# Nanobody design review: a CARD domain-containing protein

The target was a CARD domain-containing protein from Eutheria.

Target sequence: TDKVLLEKRKLFIQAVNEGTINGLLDELLERKVLSREEMQIIIHQNPTDMKKARALIDSVVPKGHRACQICISYICDADAFLAEKIGLS

Starting nanobody, numbered sequentially along the chain: EVQLVESGGGLVQPGRSLTLSCAASGFDVEEHAMGWYRQAPGKQRELVAAIKLETIQYADSVKGRFTISRDNAKNSIYLQMNSLRPEDTALYYCARRVRYPDGLGYAYWGQGTQVTVSS

The predicted pose of the binder on its target:
């Protein structure tokens, strides 16, 4: 799962929109994949959606299989078109 | 055994409407992510509309014209297609969309129903 998310990294960064980024941050915080501090760093130190997406995925991938599974599941459920575009569904 | 059977396609004039139906067996449509896809000749198959629980999503090209719905009692999903255009001409597939923890997965497809929009 972590290898799958890493494989899709480039496509994710290129295709994701602000709504899905914000939804992912909320979900990952709720599921305790990200701390509130980590989320604030992603939001405030990354001025563009592309930079936020990069920081988000690079924070999640090293956290292991469960963290990546939560991320992938959210994408598939909340943004079916992104999931199709990057090959997650 | 999972089966999906599409119906309701046909030849229609531009501006007209069609309703596609997809009867599912072997699983409950309520419990799965479902979608309508289409494939025009020489083009890649594309997702048109998706439904899971309360969440509905549409391709930009069909927003405002197409409506996906689910009838759990009939174990079916539907695609209401209004204001049809020639570019909507395609083979339309119903699918059970499979979410993968490891990124390897299967969509279950029907055989498709042809929609042709022509003068």
């Amino acid at each position: 799962t972590d290898k799958v998310l890493l494989e899709k990294r480039k496509l994710f960064i290129q295709a994701v929109n602000e709504g899905t980024i914000n939804g992912l941050l909320d979900e990952l915080l709720e599921r305790k994949v990200l701390s509130r501090e980590e989320m604030q760093i992603i939001i405030h130190q990354n001025p563009t959606d592309m930079k936020k997406a990069r920081a988000l995925i690079d924070s999640v991938v090293p956290k292991g299989h469960r963290a990546c599974q939560i991320c992938i599941s959210y994408i598939c459920d909340a943004d079916a078109f992104l999931a199709e575009k990057i090959g997650l569904s | 055994e999972v089966q999906l059977v599409e119906s309701g396609g046909g030849l229609v004039q531009p501006g007209r409407s069609l309703t596609l139906s997809c009867a599912a067996s072997g699983f409950d449509v309520e419990e799965h992510a479902m979608g309508w896809y289409r494939q025009a000749p020489g083009k890649q198959r594309e997702l048109v509309a998706a439904i899971k629980l309360e969440t509905i999503q549409y391709a930009d090209s069909v927003k405002g014209r197409f409506t996906i719905s689910r009838d759990n009692a009939k174990n079916s999903i539907y695609l209401q297609m209004n204001s049809l255009r020639p570019e909507d001409t395609a083979l339309y597939y119903c699918a059970r969309r499979v979410r993968y923890p490891d990124g390897l997965g299967y969509a279950y497809w029907g055989q498709g129903t042809q929609v042709t929009v022509s003068s």

All structures and binding effects here were computed, not measured, and may be mistaken.

## Candidate 1

The starting nanobody, the first template, received four changes: lysine 52 to arginine, glutamine 57 to asparagine, arginine 99 to leucine and tyrosine 100 to glutamine. Lys52 (CDR2) and Arg99 (CDR3) had formed salt bridges with target Asp77. Gln57 had lain against target Asp79, Ala80 and Phe81, while Tyr100 had grazed target Ile72 and Leu88.

The candidate ranked far lower and could not be placed reliably. Losing a positive charge beside target Asp77 may have contributed.

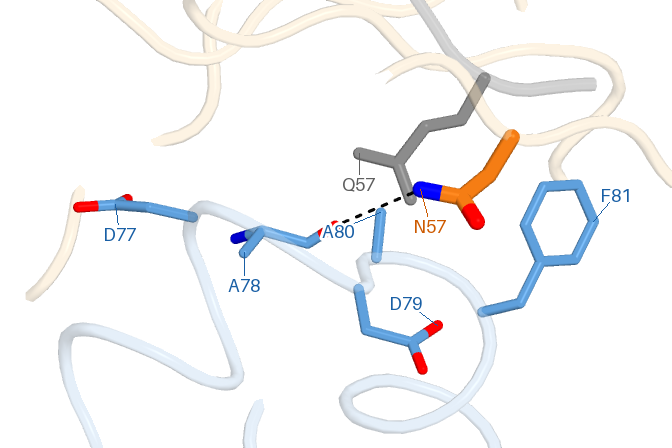
Glutamine 57 to asparagine beside target Asp77 through Phe81, with the old side chain gray, the new one orange and target residues blue. In every panel, a dashed line is a polar contact in that particular model; only those that persist from model to model count as bonds in the text.

## Candidate 2

The changes were threonine 55 to proline, glutamine 57 to leucine, tyrosine 58 to phenylalanine and aspartate 102 to asparagine. Gln57 had hydrogen-bonded to the backbone of target Ala80; the others had made only glancing contact.

Predicted affinity fell sharply, and no dependable pose emerged. Leucine cannot replace an amide's hydrogen bond, and proline may have distorted CDR2.

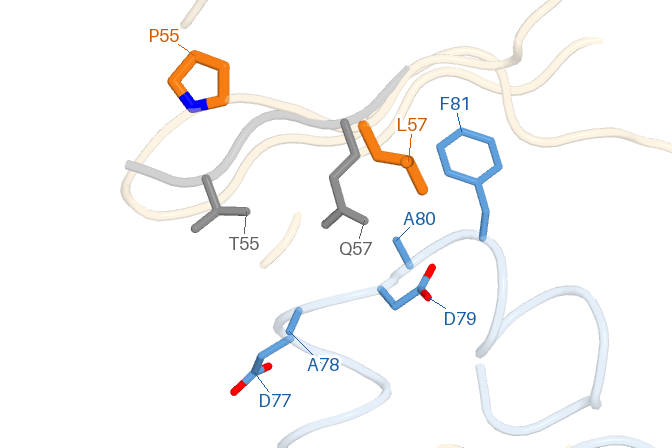
Glutamine 57 to leucine and threonine 55 to proline, overlaid on the earlier pose near target Asp77 through Phe81.

## Candidate 3

CDR3 took valine 98 to serine, arginine 99 to tyrosine and proline 101 to alanine. On the target, Val98 had brushed Ser89, Arg99 had engaged Ser73, Cys76 and Asp77, and Pro101 had rested on Gln69.

This candidate came out far behind in the prediction. Its placement was uncertain, but an uncompensated loss of Arg99's polar contacts was a plausible cause.

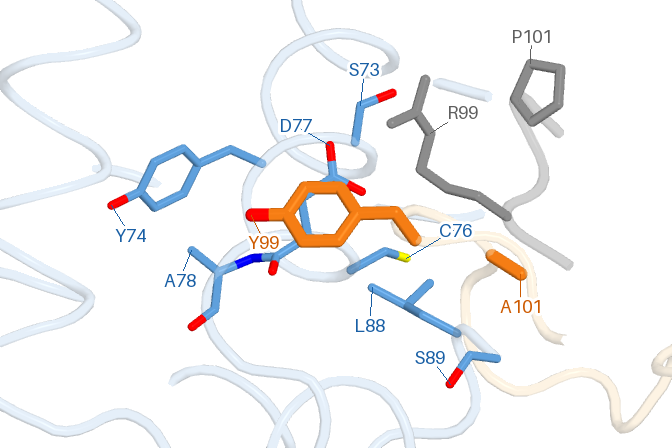
Arginine 99 to tyrosine and proline 101 to alanine, overlaid on the earlier pose near target Ser73, Cys76 and Asp77.

## Candidate 4

Tyrosine 100 to phenylalanine removed a hydroxyl from a peripheral ring, and proline 101 to asparagine replaced the residue against target Gln69.

Predicted affinity decreased. No trustworthy pose showed why, though removing proline may have loosened the loop.

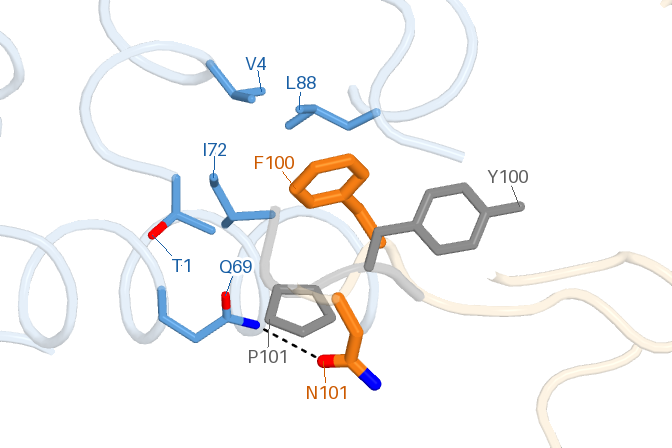
Tyrosine 100 to phenylalanine and proline 101 to asparagine, with target Gln69, Ile72 and Leu88.

## Candidate 5

This candidate paired threonine 55 to tyrosine with proline 101 to tyrosine. Thr55 had only just reached target Asp77, and Pro101 had leaned on target Gln69.

It ranked higher and became the template. Tyr55 lay against target Tyr74, Asp77 and Ala78, and Tyr101 against target Val4, Gln69 and Ile72. Binder Gln57 and Tyr100 gained hydrogen bonds to the target backbone at Ala78 and Leu88, respectively. The larger rings probably covered more helical surface, although neither was tested alone.

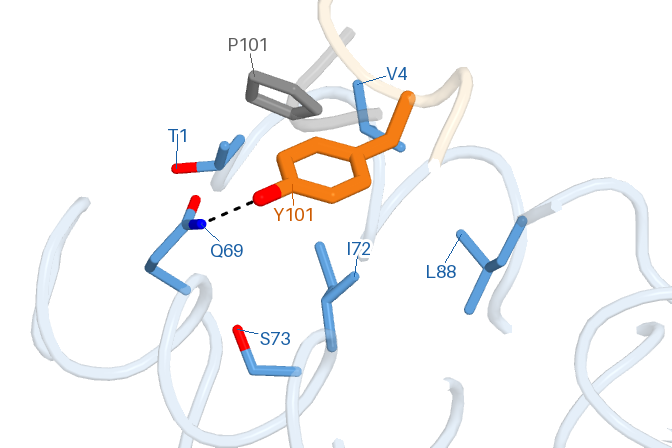
Proline 101 to tyrosine near target Val4, Gln69 and Ile72, with the old binder overlaid on the new pose.

## Candidate 6

The changes were lysine 52 to arginine, glutamine 57 to asparagine, tyrosine 100 to glutamine and leucine 104 to tyrosine. Lys52 had paired with target Asp77, Gln57 had bonded to the target backbone at Asp77, Ala78 and Ala80, and Tyr100 had met target Leu88 and Ser89. Leu104 had lacked a stable contact.

Predicted affinity rose, making this the template. Arg52 kept the salt bridge, and Asn57 kept the bonds to target Ala78 and Ala80. Gln100 retained the backbone bond to target Leu88 and also packed against it, while Tyr104 found no steady partner. These similar contacts did not clearly explain the gain. Three of the changes had appeared in candidate 1, so their company evidently mattered.

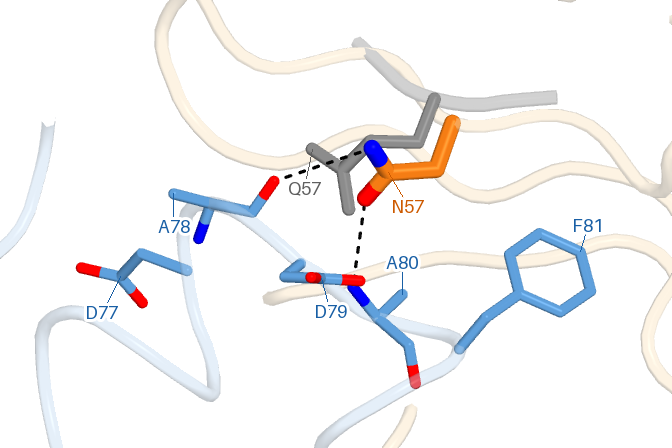
Glutamine 57 to asparagine, with target Asp77 through Phe81.

## Candidate 7

Asparagine 57 to tyrosine came with arginine 97 to glycine and valine 98 to leucine. Asn57 had hydrogen-bonded to target Ala78 and Ala80, and Arg97 to target Ala80 and Ser89. Val98 had skimmed the target's C-terminus.

The candidate ranked far lower, without a credible pose. Removing hydrogen-bonding groups from both loops may have released target Ala80.

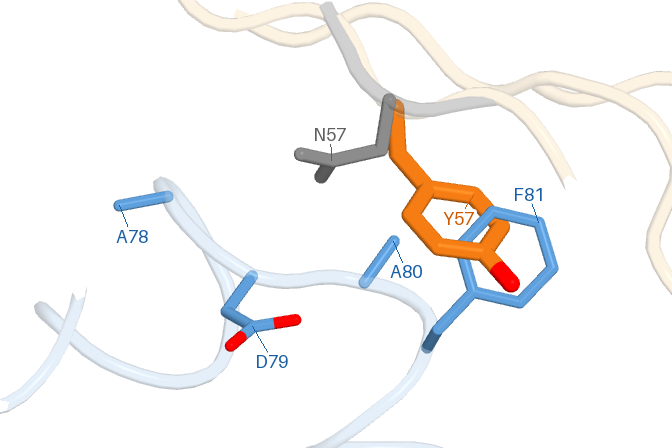
Asparagine 57 to tyrosine, overlaid on the earlier pose near target Ala78 through Phe81.

## Candidate 8

Asparagine 57 to glutamine lengthened the amide facing the target backbone. Arginine 99 to leucine replaced a side chain that had touched target Ser73 and Cys76 and paired with Asp77.

Predicted affinity fell steeply. Gln57 preserved the backbone bonds, but Leu99 reached only target Cys76, and binder Tyr55 lost target Tyr74. The likeliest cost was giving up a salt bridge without new packing in return.

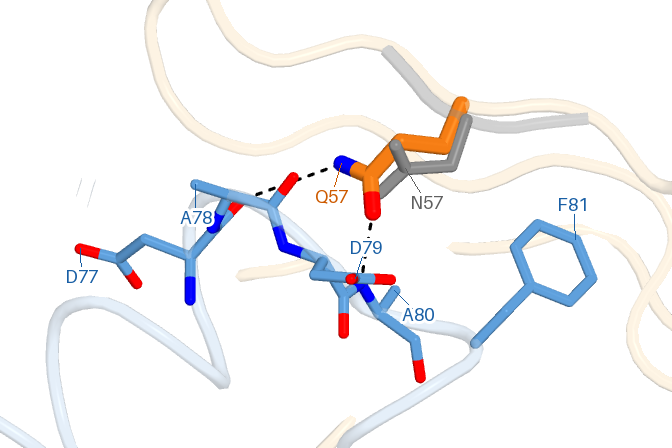
Asparagine 57 to glutamine, with target Asp77 through Phe81.

## Candidate 9

The changes were tyrosine 55 to alanine and valine 98 to isoleucine. Tyr55 had covered target Tyr74, Asp77 and Ala78, whereas Val98 had grazed target Leu88 and Ser89.

The prediction put this candidate far behind. Its pose was unresolved, but losing the ring's packing seemed a likelier cause than the conservative CDR3 change.

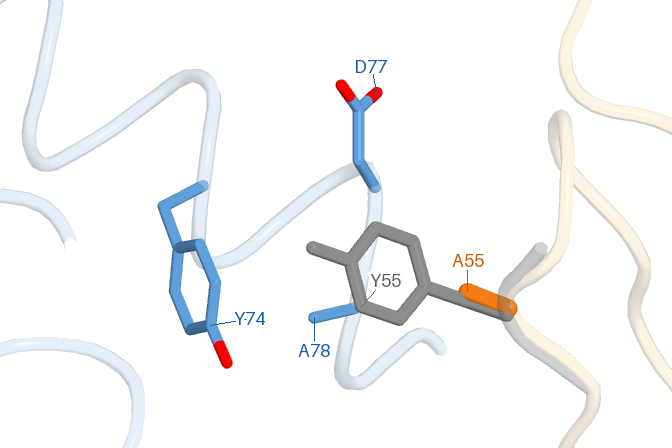
Tyrosine 55 to alanine, overlaid on the earlier pose near target Tyr74, Asp77 and Ala78.

## Candidate 10

This candidate combined arginine 52 to asparagine, tyrosine 58 to histidine and tyrosine 101 to histidine. On the target, Arg52 had paired with Asp77, Tyr58 had brushed Phe81, and Tyr101 had contacted Thr1, Gln69, Ile72 and Ser73.

It ranked lower. Asn52 hydrogen-bonded to target Asp77, and His101 bonded to target Thr1 and Gln69 but lost Ile72 and Ser73. Binder Tyr55 and Asn57 also shed packing. The new hydrogen bonds apparently did not repay the lost charge pairing and coverage.

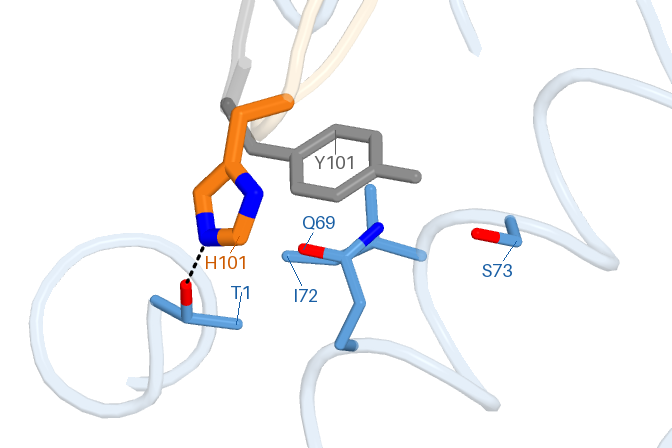
Tyrosine 101 to histidine, with target Thr1, Gln69, Ile72 and Ser73.

## Candidate 11

The changes were tyrosine 55 to leucine, arginine 97 to asparagine, valine 98 to asparagine and arginine 99 to leucine. Tyr55 and Arg99 had held the target helix around Asp77, Arg97 had linked target Ala80 and Ser89, and Val98 had been marginal.

Predicted affinity decreased greatly, leaving no reliable pose. Removing two arginines probably suited this acidic surface poorly.

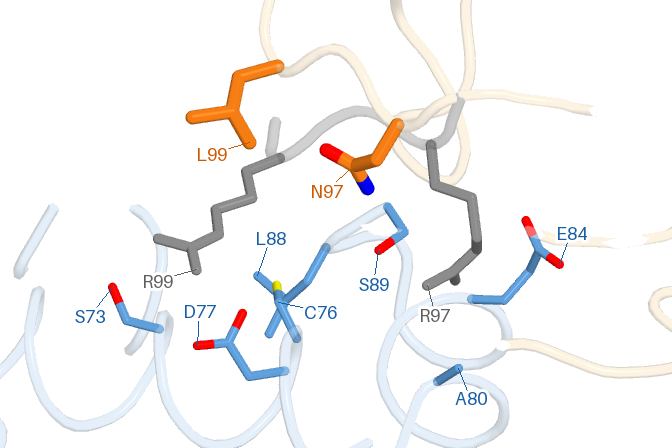
Arginine 99 to leucine and arginine 97 to asparagine, overlaid on the earlier pose near target Asp77, Ala80 and Glu84.

## Candidate 12

CDR2 received arginine 52 to tyrosine, asparagine 57 to arginine and tyrosine 58 to valine. The old residues had supplied, respectively, a salt bridge to target Asp77, bonds to the target backbone and light contact with target Phe81.

The candidate came out far behind in the prediction and had no convincing placement. Lost charge pairing or crowding at binder position 57 could have been responsible.

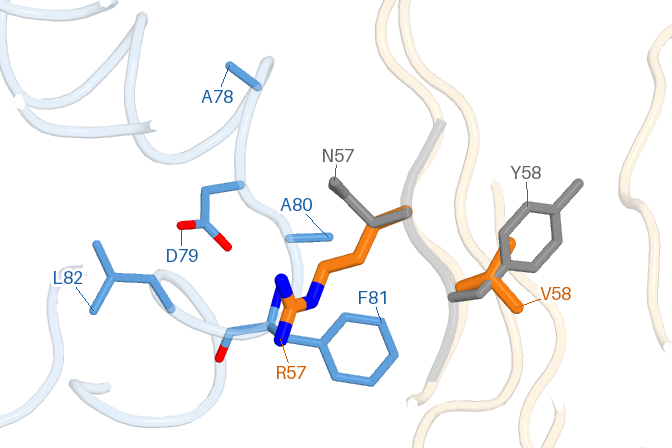
Asparagine 57 to arginine and tyrosine 58 to valine, overlaid on the earlier pose near target Ala78 through Leu82.

## Candidate 13

The changes were glutamate 54 to arginine, tyrosine 55 to leucine, arginine 99 to leucine and aspartate 102 to serine. Only Tyr55 and Arg99 had made steady contacts, around target Asp77.

This combination ranked far lower. Leu55 missed target Tyr74, Leu99 kept only target Cys76, and Arg54 and Ser102 stayed unengaged. As in candidate 8, contacts lost without replacement were the likely cause.

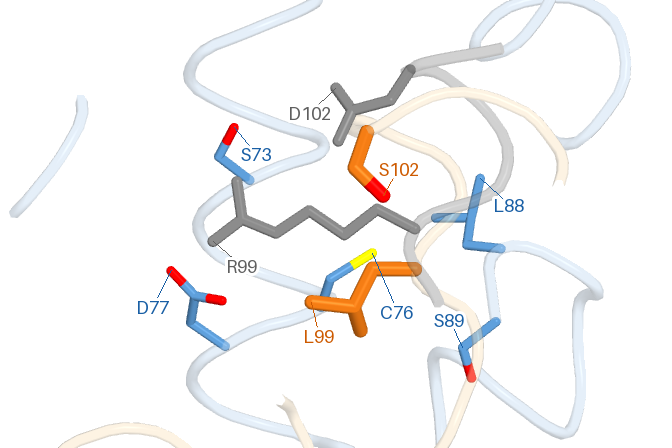
Arginine 99 to leucine and aspartate 102 to serine, with target Ser73, Cys76 and Asp77.

## Candidate 14

Leucine 53 to asparagine and tyrosine 58 to arginine altered two fringe contacts. Glutamine 100 to methionine and tyrosine 101 to leucine replaced residues that had engaged the target around Leu88 and Gln69, respectively.

Predicted affinity fell markedly. Met100 still touched target Leu88 but lost the backbone bond, and Leu101 merely grazed target Thr1 and Gln69. Asn53 and Arg58 offered little contact, so a loosened CDR3 seemed the main cost.

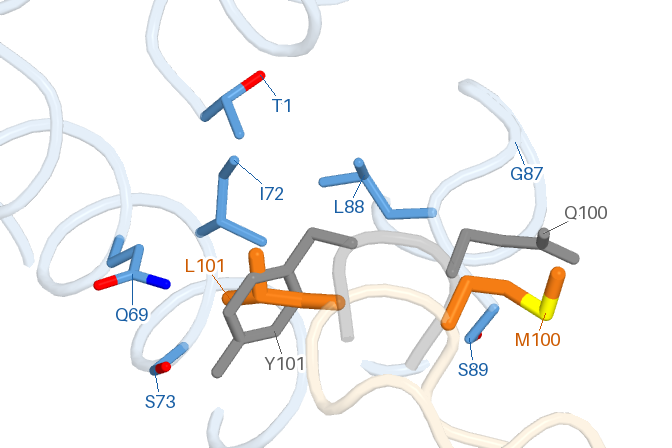
Tyrosine 101 to leucine and glutamine 100 to methionine, with target Gln69, Ile72 and Leu88.

## Candidate 15

The changes were arginine 99 to leucine, glycine 105 to leucine and alanine 107 to leucine. Arg99 had contacted target Ser73, Cys76 and Asp77; the other two had lacked steady partners.

The candidate came out ahead in the prediction and became the template. In a shifted pose, Leu99 lay against target Ile72 and Ser73. Leu105 met target Cys76 and Ser89 and bonded backbone to backbone with Leu88. Leu107 reached target Ser89, and binder Tyr104 now covered target Val4 and Leu88.

Every earlier candidate carrying Leu99 had ranked far lower. Here the accompanying leucines probably allowed enough new packing to outweigh the lost salt bridge.

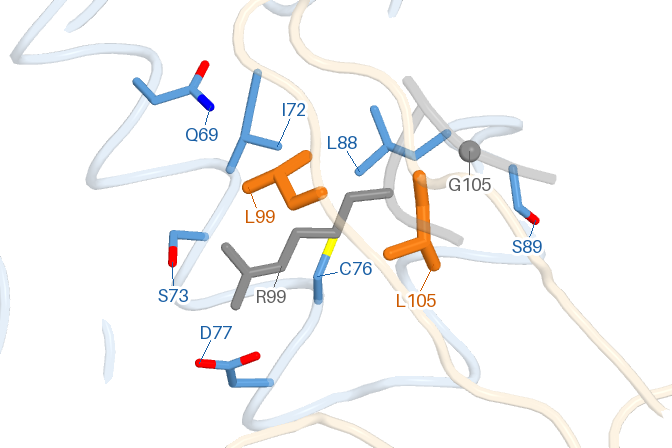
Arginine 99 to leucine and glycine 105 to leucine, with target Ile72, Ser73, Cys76 and Leu88.

## Candidate 16

The changes were arginine 52 to tyrosine, asparagine 57 to glutamine, alanine 59 to valine and aspartate 102 to glycine. On the target, Arg52 had paired with Asp77, Asn57 had bonded to Ala78 and Ala80, Ala59 had abutted Phe81, and Asp102 had skimmed Thr1 and Val4.

Predicted affinity decreased sharply, and the pose was uncertain. Losing the remaining salt bridge or crowding target Phe81 may have contributed.

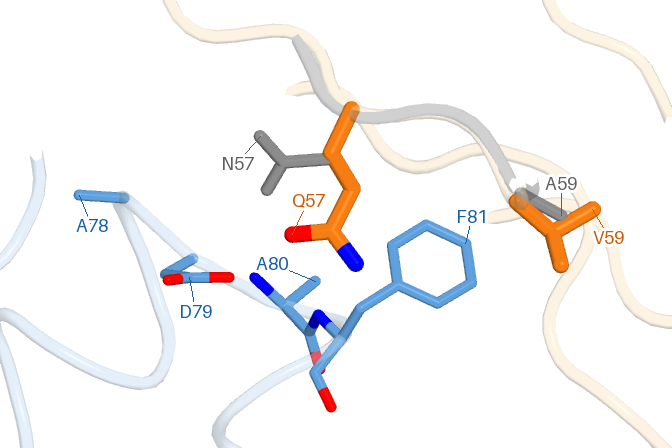
Asparagine 57 to glutamine and alanine 59 to valine, overlaid on the earlier pose near target Ala78 through Phe81.

## What the predictions favored

Candidate 15 was the best design and ranked far higher than the start. It combined its own changes with those of candidates 5 and 6.

Final sequence: EVQLVESGGGLVQPGRSLTLSCAASGFDVEEHAMGWYRQAPGKQRELVAAIRLEYINYADSVKGRFTISRDNAKNSIYLQMNSLRPEDTALYYCARRVLQYDGYLYLYWGQGTQVTVSS

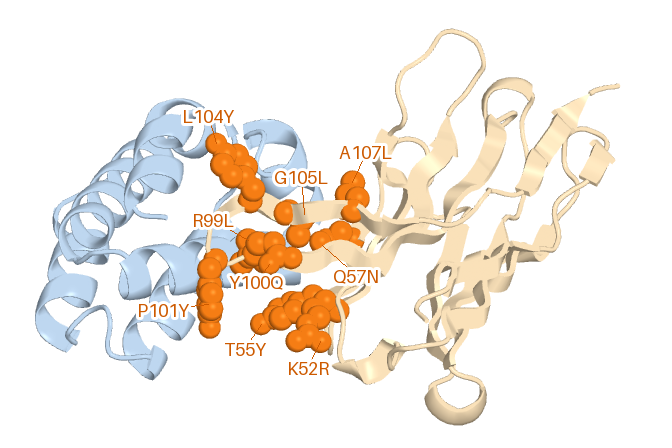
The final complex, with the target pale blue, the binder pale orange and side chains differing from the start as orange spheres.

In CDR2, the predictions favored a positive residue at 52 for target Asp77, tyrosine at 55 over target Asp77 and Ala78, and an amide at 57 for the target backbone at Ala78 and Ala80. Binder Leu47 and Ala59 sat against target Phe81, and binder Tyr37 hydrogen-bonded to target Glu84, though framework positions 37 and 47 were never varied.

In CDR3, they favored Arg97 near target Cys76 and Ala80, with Leu99, Tyr104, Leu105 and Leu107 together covering target Val4, Ile72, Cys76, Leu88 and Ser89. Binder Tyr101 arrived with an earlier gain but was not a main contact in the final pose.

Because changes always came in groups, preferences at single positions remained inferences. The predictions argued against neutralizing binder position 52 or 97, shrinking Tyr55, abandoning the amide at 57, or removing Arg99 without added hydrophobic packing nearby.